# Substitutions in a minibinder against an Actinoplanes protein

The target is the von Hippel-Lindau disease tumour suppressor beta domain-containing protein from Actinoplanes.

Target sequence: MNMLARAATAAVGVIAGTAFGACPASATIEPPRDPVPYLLVGVHRKLCGALSSQQIDQTEILLSVANRSRKPAILYWHNTSGGRESGRLIPANGTANYTTYRGHVWEVASGDGTCLSQYVIADDSTRSHIGLS

Starting minibinder: VSLSDEDEDELELYAKMMAVMRSLTRNGPQPVTPEIRRAAREAYRRGGFEGVKEAMLEEARRNGWKDLSPEEVEDWRRSVLEERRAR

The predicted pose of the binder on its target:
């Protein structure tokens, strides 16, 4: 008769029983992904940084921003010192419109204020669009 | 007086939203200071989560945000709360 039977029974129940709620493949609902660009018109995408708006001319540019993602995004304008201004929440499936100028910098941030992407209005733009998904 | 675990989590969420409106850092998550947490908790004591929403709207005005409608704030709060509950 095996004296090891007690040791084997003690280990099995702990591992199997506690793993039910922690099964990695099925127990966790993934949060929605951060908004990413899928369509850009009349803008140049830039890395996050302290880019300053540097207005090239007086041409008024209509900027539309469409958030087709499942998460809110924040849109900021960068002032001439590279600081964030004019914060606006763009909810999931929301749209925002602005009048801007060539050389202006706009930033898309996640809902916690983390920069996701920045955009410079192209110097030959007549109309600009940032489509997020 | 005492808050449930769920109410504590939601209050921390509003504190995070208030921190975002202050934009204290350029990159990365905005820090939630003890002052912001205290302000959110005091607003809750005075008027529940409606009081906290009012405090957040005042924070937005103080920090030069474009006018946020109550509906926009509610959509933001609900979206983030649903994300947290899904975890």
């Amino acid at each position: 008769m095996n004296m090891l039977a007690r040791a084997a029974t003690a280990a099995v129940g702990v591992i199997a029983g506690t793993a039910f709620g922690a099964c990695p493949a099925s127990a966790t609902i993934e949060p929605p992904r951060d908004p990413v660009p899928y369509l850009l018109v009349g803008v140049h995408r830039k890395l996050c940084g302290a880019l300053s708006s540097q207005q090239i001319d007086q041409t008024e540019i209509l900027l539309s921003v469409a958030n087709r993602s499942r998460k809110p995004a924040i849109l900021y304008w960068h002032n001439t010192s590279g600081g964030r201004e004019s914060g606006r929440l763009i909810p999931a499936n929301g749209t925002a419109n602005y009048t801007t100028y060539r050389g202006h910098v706009w930033e898309v941030a996640s809902g916690d204020g983390t920069c996701l992407s920045q955009y410079v209005i192209a110097d030959d733009s007549t109309r600009s669009h940032i489509g997020l998904s | 007086v005492s808050l449930s675990d769920e109410d504590e989590d939601e209050l921390e969420l509003y504190a995070k939203m208030m921190a975002v409106m202050r934009s204290l850092t350029r990159n990365g998550p905005q820090p939630v200071t003890p002052e912001i947490r205290r302000a959110a908790r005091e607003a809750y004591r005075r008027g529940g989560f409606e009081g906290v929403k009012e405090a957040m709207l005042e924070e937005a005005r103080r920090n030069g945000w474009k006018d946020l409608s109550p509906e926009e704030v509610e959509d933001w709060r609900r979206s983030v709360l649903e994300e947290r509950r899904a975890r």

All structures and changes in binding described here are computed predictions, not measurements.

## G28M

What happens when the binder's loop residue G28, which grazes the target's G113, becomes methionine?

The design ranks about the same, so the starting sequence remains the current lead. M28 only brushes the target's D112 and T114, while the binder's T25 and R26 gain contacts with the target's R84. The methionine probably buries too little surface to matter.

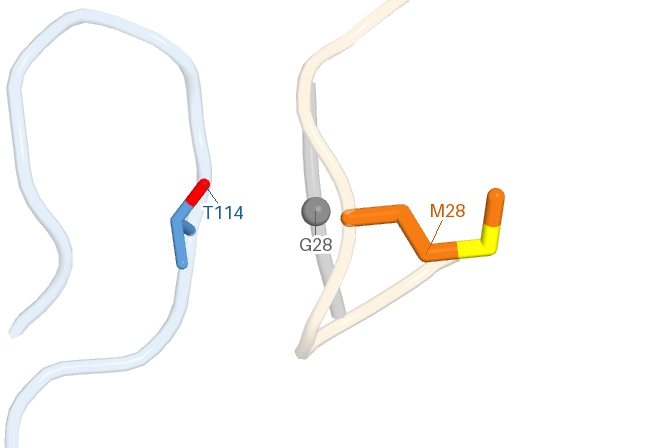
G28M beside the target's T114, with the old side chain in gray, the new one in orange and the target in blue. Here and below, any dashes link polar atoms that lie close in one sampled model; the discussion ignores those that don't recur across predictions.

## S79P

In the binder's fourth helix, S79 rests against the target's P72. How does proline fare there?

It ranks far worse, and the binder can no longer be placed reliably on the target. Proline lacks the backbone NH that a helix needs for hydrogen bonding, so it likely distorts this part of the interface.

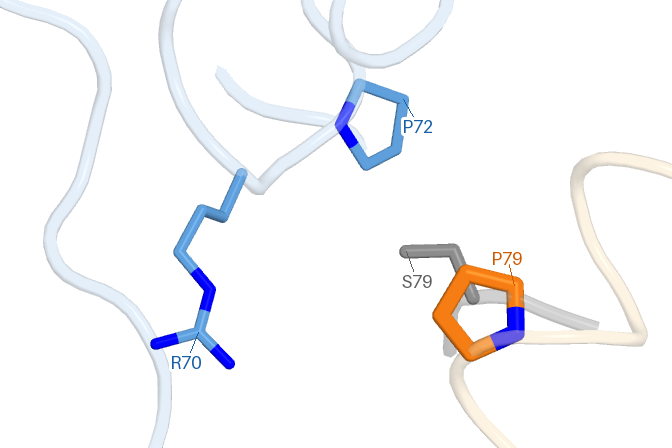
S79P with the target's R70 and P72.

## L11E

L11, in the binder's first helix, makes no consistent contact with the target. What does glutamate do in its place?

It is predicted to weaken binding greatly, leaving no dependable model of the complex. Target contacts do not explain this. The leucine may help hold the binder's own helices together, a role for which a charged side chain is poorly suited.

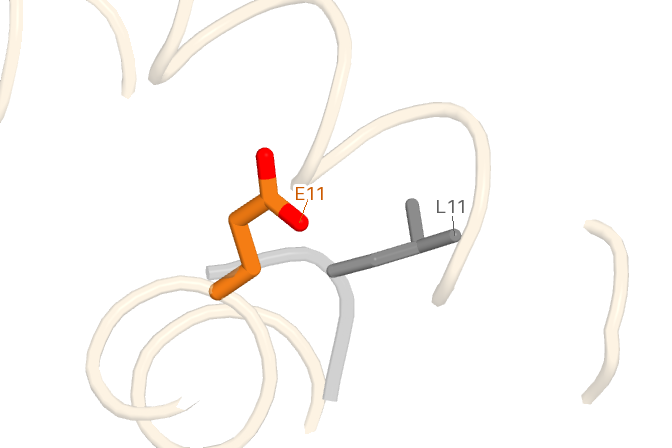
L11E, with no target residue close enough to be drawn.

## L68Q

The binder's loop residue L68 lies against the target's L89. What follows when it becomes glutamine?

The design ranks much worse, and its position on the target becomes uncertain. Two leucines shield each other from water, and a polar amide probably cannot replace that contact despite its similar size.

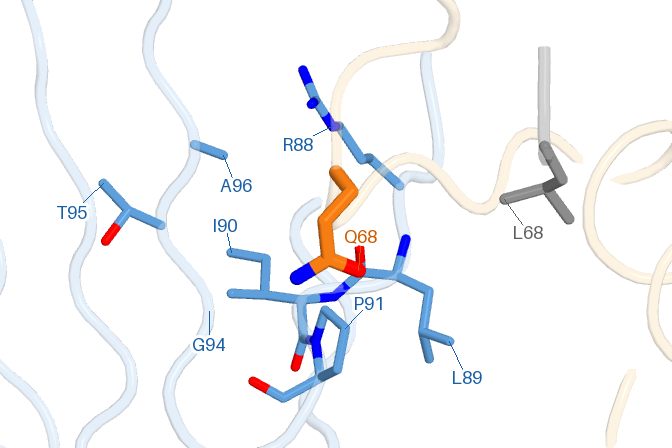
L68Q with nearby target residues, including R88, L89, I90 and P91.

## W76L

From the binder's fourth helix, W76 covers the target's P72, I74, L89 and G111. How does leucine compare?

Predicted binding falls sharply, with no trustworthy arrangement of the two proteins. Leucine is still hydrophobic, but is likely too small to span the patch beneath the broad tryptophan ring.

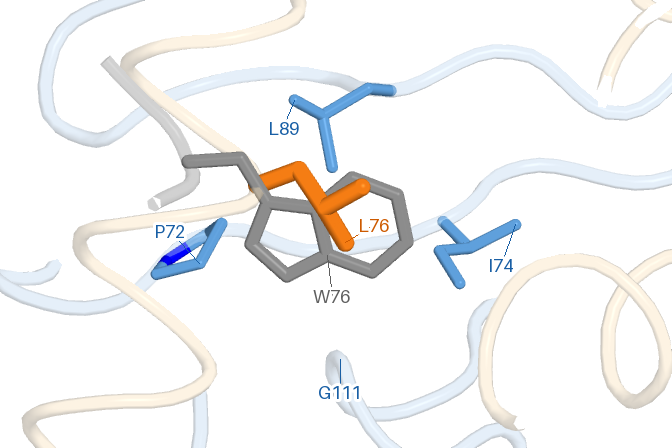
W76L with the target's P72, I74, L89 and G111.

## L68R

What if the binder's L68, the partner of the target's L89, becomes arginine?

This ranks far worse than the current lead and yields no reliable contacts to inspect. As with glutamine, the likely cost is a polar group, here a charged one, where a compact hydrocarbon meets the target.

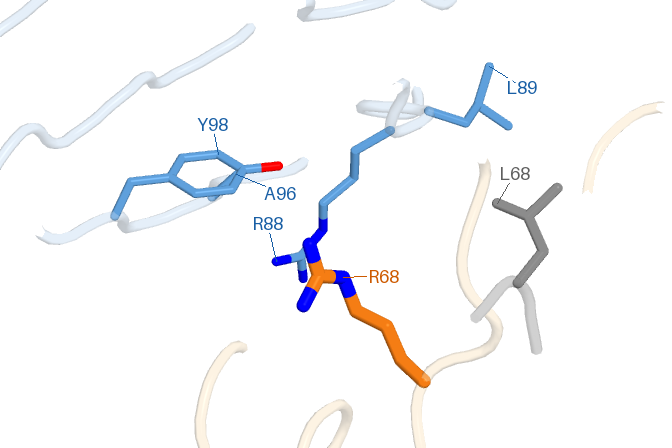
L68R with the target's R88, L89, A96 and Y98.

## R26V and W76E

The binder's loop residue R26 skims the target's R84, while its W76 sits on the target's P72, I74, L89 and G111. What comes of combining R26V with W76E?

The pair is predicted to weaken binding severely, and the binder's placement is unresolved. The effects cannot be separated, but W76E is the stronger suspect, since it puts a charge on a nonpolar patch where even leucine falls short.

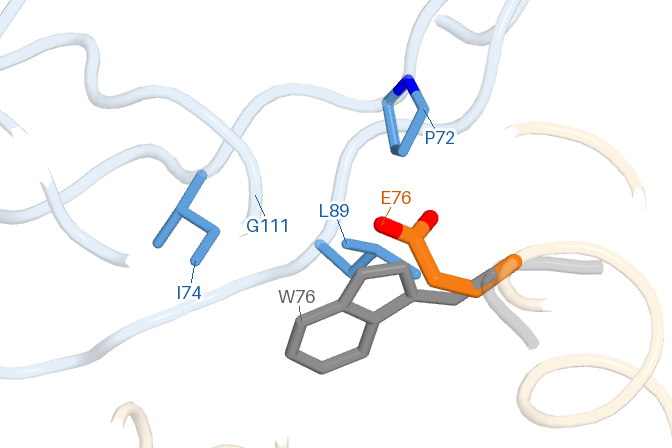
W76E with the target's P72, I74, L89 and G111.

## R26E and L68Y

How does the binder fare when R26, lightly touching the target's R84, becomes glutamate and L68, against the target's L89, becomes tyrosine?

It ranks far worse, with no well-defined complex. Tyrosine may be too bulky for the leucine's place, although the charge reversal at position 26 could also contribute.

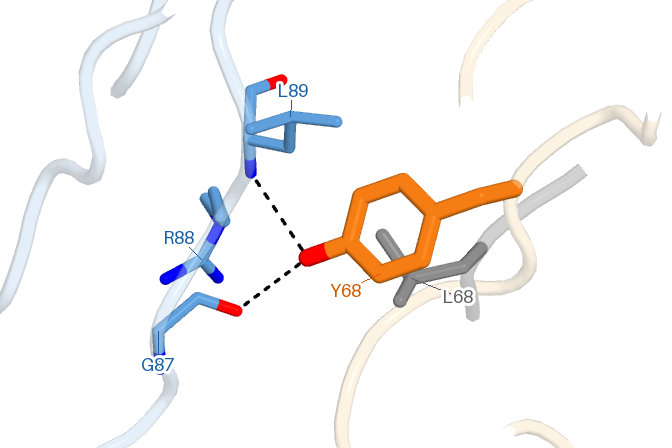
L68Y with the target's G87, R88 and L89.

## Q30A

Q30 sits in a binder loop and has no regular partner on the target. What does shortening it to alanine do?

The design ranks far better and becomes the current lead. A30 forms a backbone-to-backbone hydrogen bond with the target's D112. Since the side chain takes no part in that bond, the smaller residue probably helps by letting the loop settle against the target.

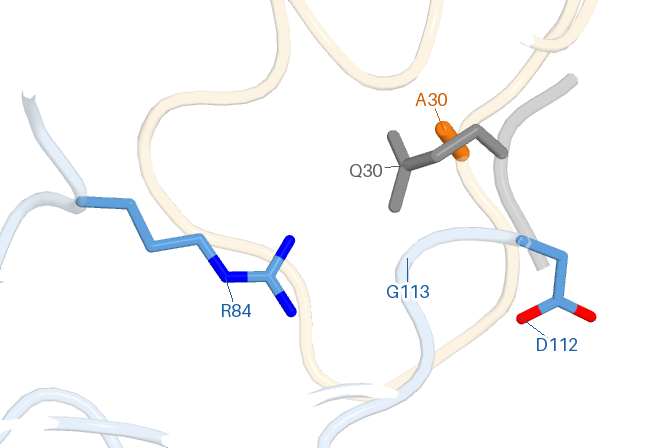
Q30A with the target's R84, D112 and G113.

## E72W

In the current lead, E72 of the fourth helix leans on the target's P91. What is the effect of tryptophan there?

Binding is predicted to weaken substantially. W72 meets the target's L89 instead, and the binder's W76 loses its hydrogen bond to the backbone of the target's G111. A second large ring may disturb the way W76 sits on this patch.

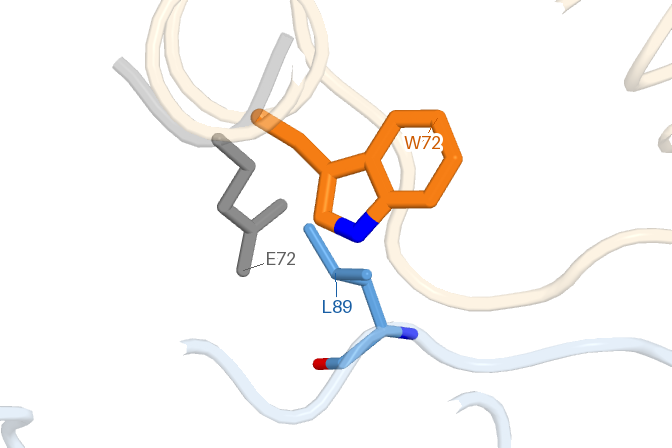
E72W with the target's L89.

## W65I

The binder's loop residue W65 spreads across the target's I74, Y76, G87 and R88. How does isoleucine do in that position?

It ranks much worse, and the docking becomes unreliable. A short, branched side chain plausibly gives up the ring's coverage while offering no hydrogen bond in exchange.

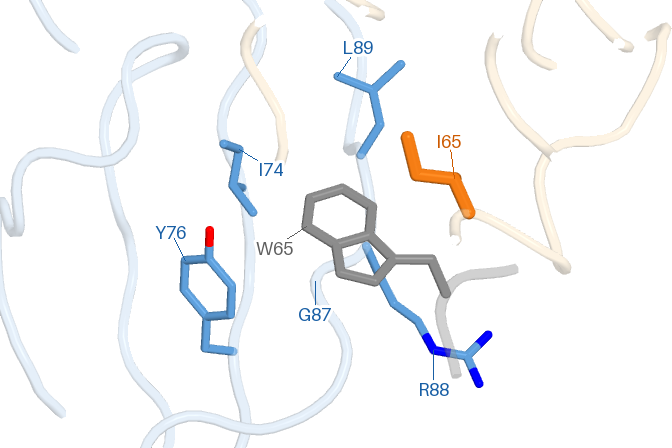
W65I with the target's I74, Y76, G87, R88 and L89.

## W65Y and L68K

What happens when tyrosine replaces the binder's W65, over the target's I74, Y76, G87 and R88, and lysine replaces its L68, beside the target's L89?

The design ranks far worse, with no convincing bound arrangement. L68K could be enough to account for this, given the results for glutamine and arginine, so little can be concluded about tyrosine at position 65.

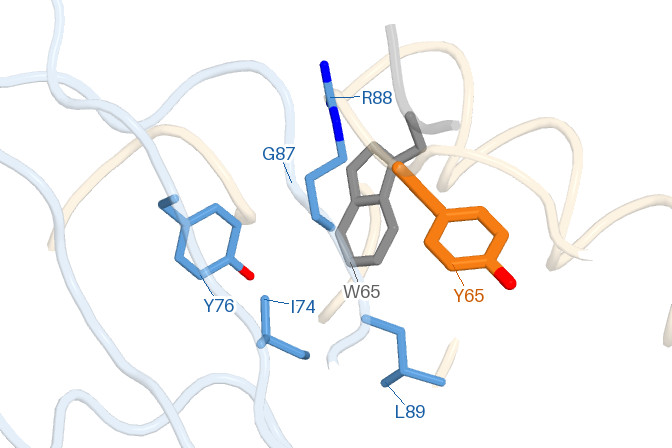
W65Y with the target's I74, Y76, G87, R88 and L89.

## G64K

The binder's loop residue G64 just reaches the target's S86. What changes when it becomes lysine?

The substitution is predicted to strengthen binding and joins Q30A in the current lead. K64 makes only glancing contact with the target's S86 and G87, while the binder's S23 now rests on the target's R84. These small changes do not clearly explain the gain, though replacing a flexible glycine may steady the loop.

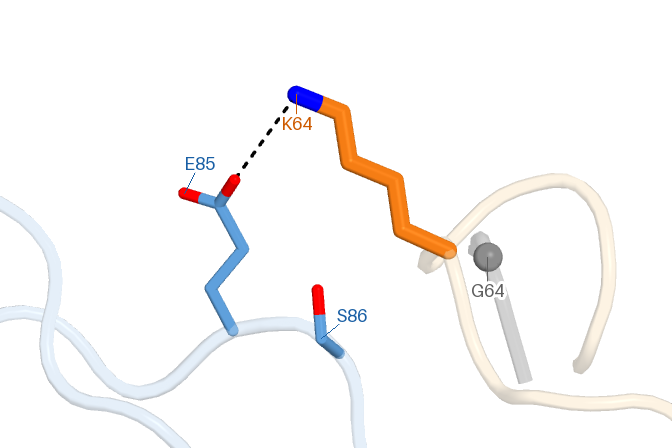
G64K with the target's E85 and S86.

## S23A

With the binder's loop residue S23 against the target's R84, what does a change to alanine bring?

The ranking is essentially unchanged, and the substitution is not kept. A23 contacts the target's Y76 and R84, and the binder's R87 gains a salt bridge to the target's D112. However, the binder's R26 loses its hydrogen bond to the target's H78 and its packing against R84, so gains and losses may cancel.

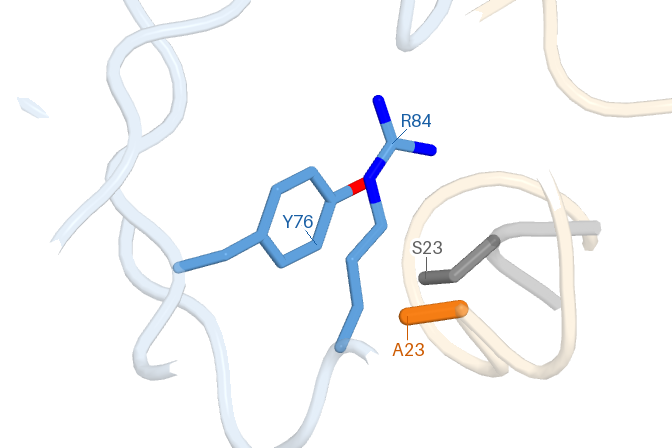
S23A with the target's Y76 and R84.

## W65E and E72V

The binder's W65 covers the target's I74, Y76, G87 and R88, and its E72 now lies against the target's L89. How do W65E and E72V fare together?

They rank far worse. The binder shifts, with E65 forming a salt bridge to the target's R88 and V72 touching the target's P91. Elsewhere, the binder's V20 moves from the target's G113 to I74, and its S23 and R26 lose packing contacts. The salt bridge apparently does not repay what is given up, though neither substitution can be blamed alone.

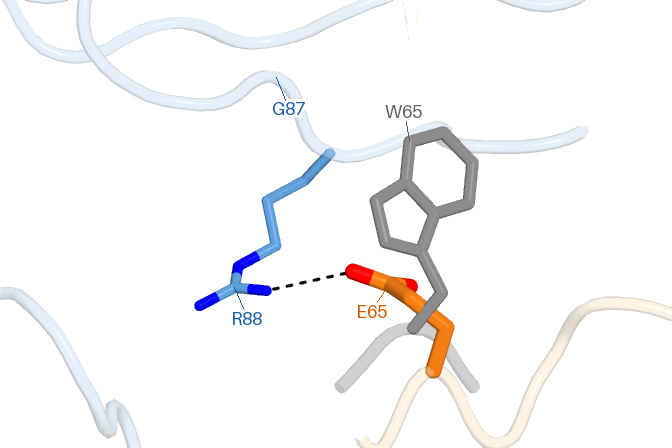
W65E with the target's G87 and R88.

## W65N

What if the binder's W65, lying across the target's I74, Y76, G87 and R88, becomes asparagine?

The design ranks better and takes over as the current lead. N65 rests against the target's R88 and hydrogen-bonds to the backbone of L89. The binder shifts, moving its V20 onto the target's I74 and giving its M21 a backbone-to-backbone hydrogen bond with the target's G87, at the cost of some packing by its S23 and R26.

Asparagine's small, neutral amide can both donate and accept hydrogen bonds, which may suit the exposed backbone of this target strand in a way that isoleucine and glutamate do not. The move of V20 is unlikely to be the whole explanation, since it also occurs with W65E and E72V.

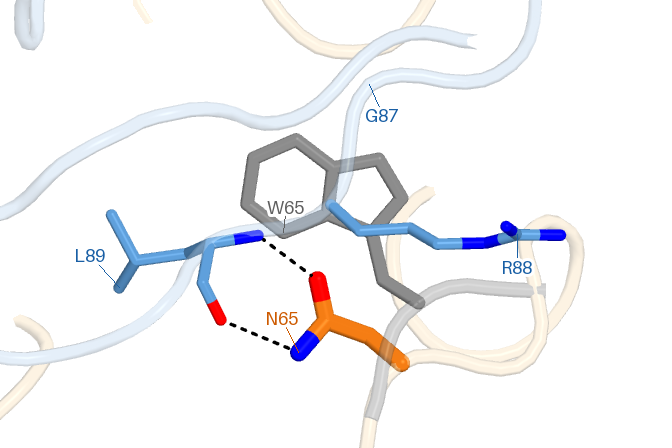
W65N with the target's G87, R88 and L89.

## R26D and N27M

The binder's R26 now hydrogen-bonds to the backbone of the target's G49 and G82 and lies against A50, G82 and R84. Its loop neighbor N27 has no lasting target contact. What do R26D and N27M do together?

They are predicted to strengthen binding, and both enter the current lead. M27 nestles among the target's G49, H78 and R84 and pairs its backbone with that of C115. The backbones of the binder's D26 and G28 hydrogen-bond to the target's R84, and its L24 settles on the target's Y76 and R84, while its K16, M21 and S23 give up contacts.

Flexible, nonpolar methionine may anchor the loop, and aspartate may suit the positive R84 better than arginine does. Neither substitution is tested alone.

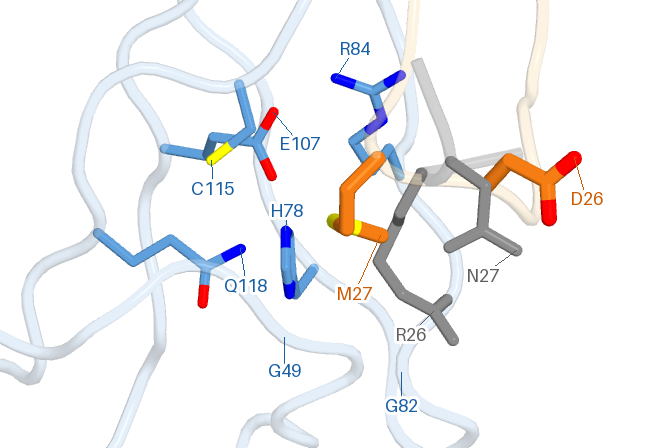
R26D and N27M with nearby target residues, including G49, H78, G82, R84 and C115.

## R22H and L24T

In the same binder loop, R22 grazes the target's Y76, R84 and S86. The binder's L24 presses on the target's Y76 and R84 and pairs backbones with R84. What results from R22H with L24T?

Predicted binding hardly moves, and the current lead stands. H22 stays in faint contact with the target's Y76 and R84, and the binder's S23 gains contact with the target's E85. T24 keeps the backbone pairing and trades leucine's packing for a further hydrogen bond to R84, perhaps an even exchange.

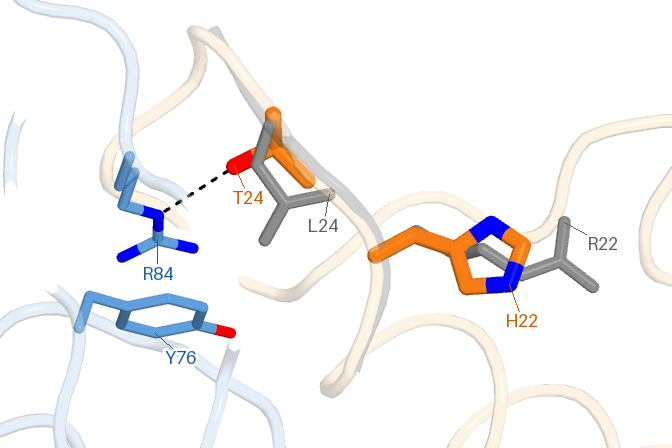
R22H and L24T with the target's Y76 and R84.

## What does this target want from a binder?

The best design overall carries R26D, N27M, Q30A, G64K and W65N. It ranks far better than the start, and its interface is predicted with confidence.

Final sequence: VSLSDEDEDELELYAKMMAVMRSLTDMGPAPVTPEIRRAAREAYRRGGFEGVKEAMLEEARRNKNKDLSPEEVEDWRRSVLEERRAR

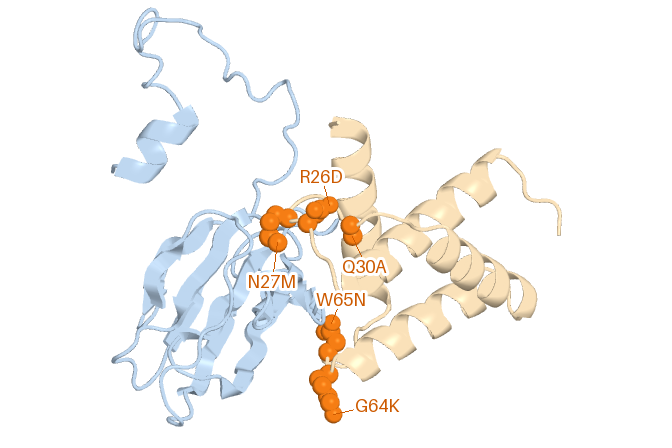
The whole final complex, with the target in pale blue, the binder in pale orange and the side chains that differ from the start as orange spheres.

The predictions favor hydrophobic cover for the target's P72, I74 and L89, supplied by a broad tryptophan at binder position 76 and a leucine at 68. Beside them, they favor asparagine at binder position 65, bonding to the backbone of the target's L89, while the binder's V20 covers the target's I74.

They also favor a binder loop, from position 24 to 30, whose backbone hydrogen-bonds to the target's R84, D112 and C115. That loop does best with a small alanine at 30 and with aspartate and methionine together at 26 and 27, while positions 22, 23, 24 and 28 tolerate the substitutions tried. At binder position 64, lysine is preferred to glycine.

In the binder, the predictions argue against polar or charged side chains at 68, a smaller residue at 76, isoleucine at 65, tryptophan at 72 and proline at 79. They also disfavor glutamate at 11, a reminder that a residue can matter without any steady contact with the target.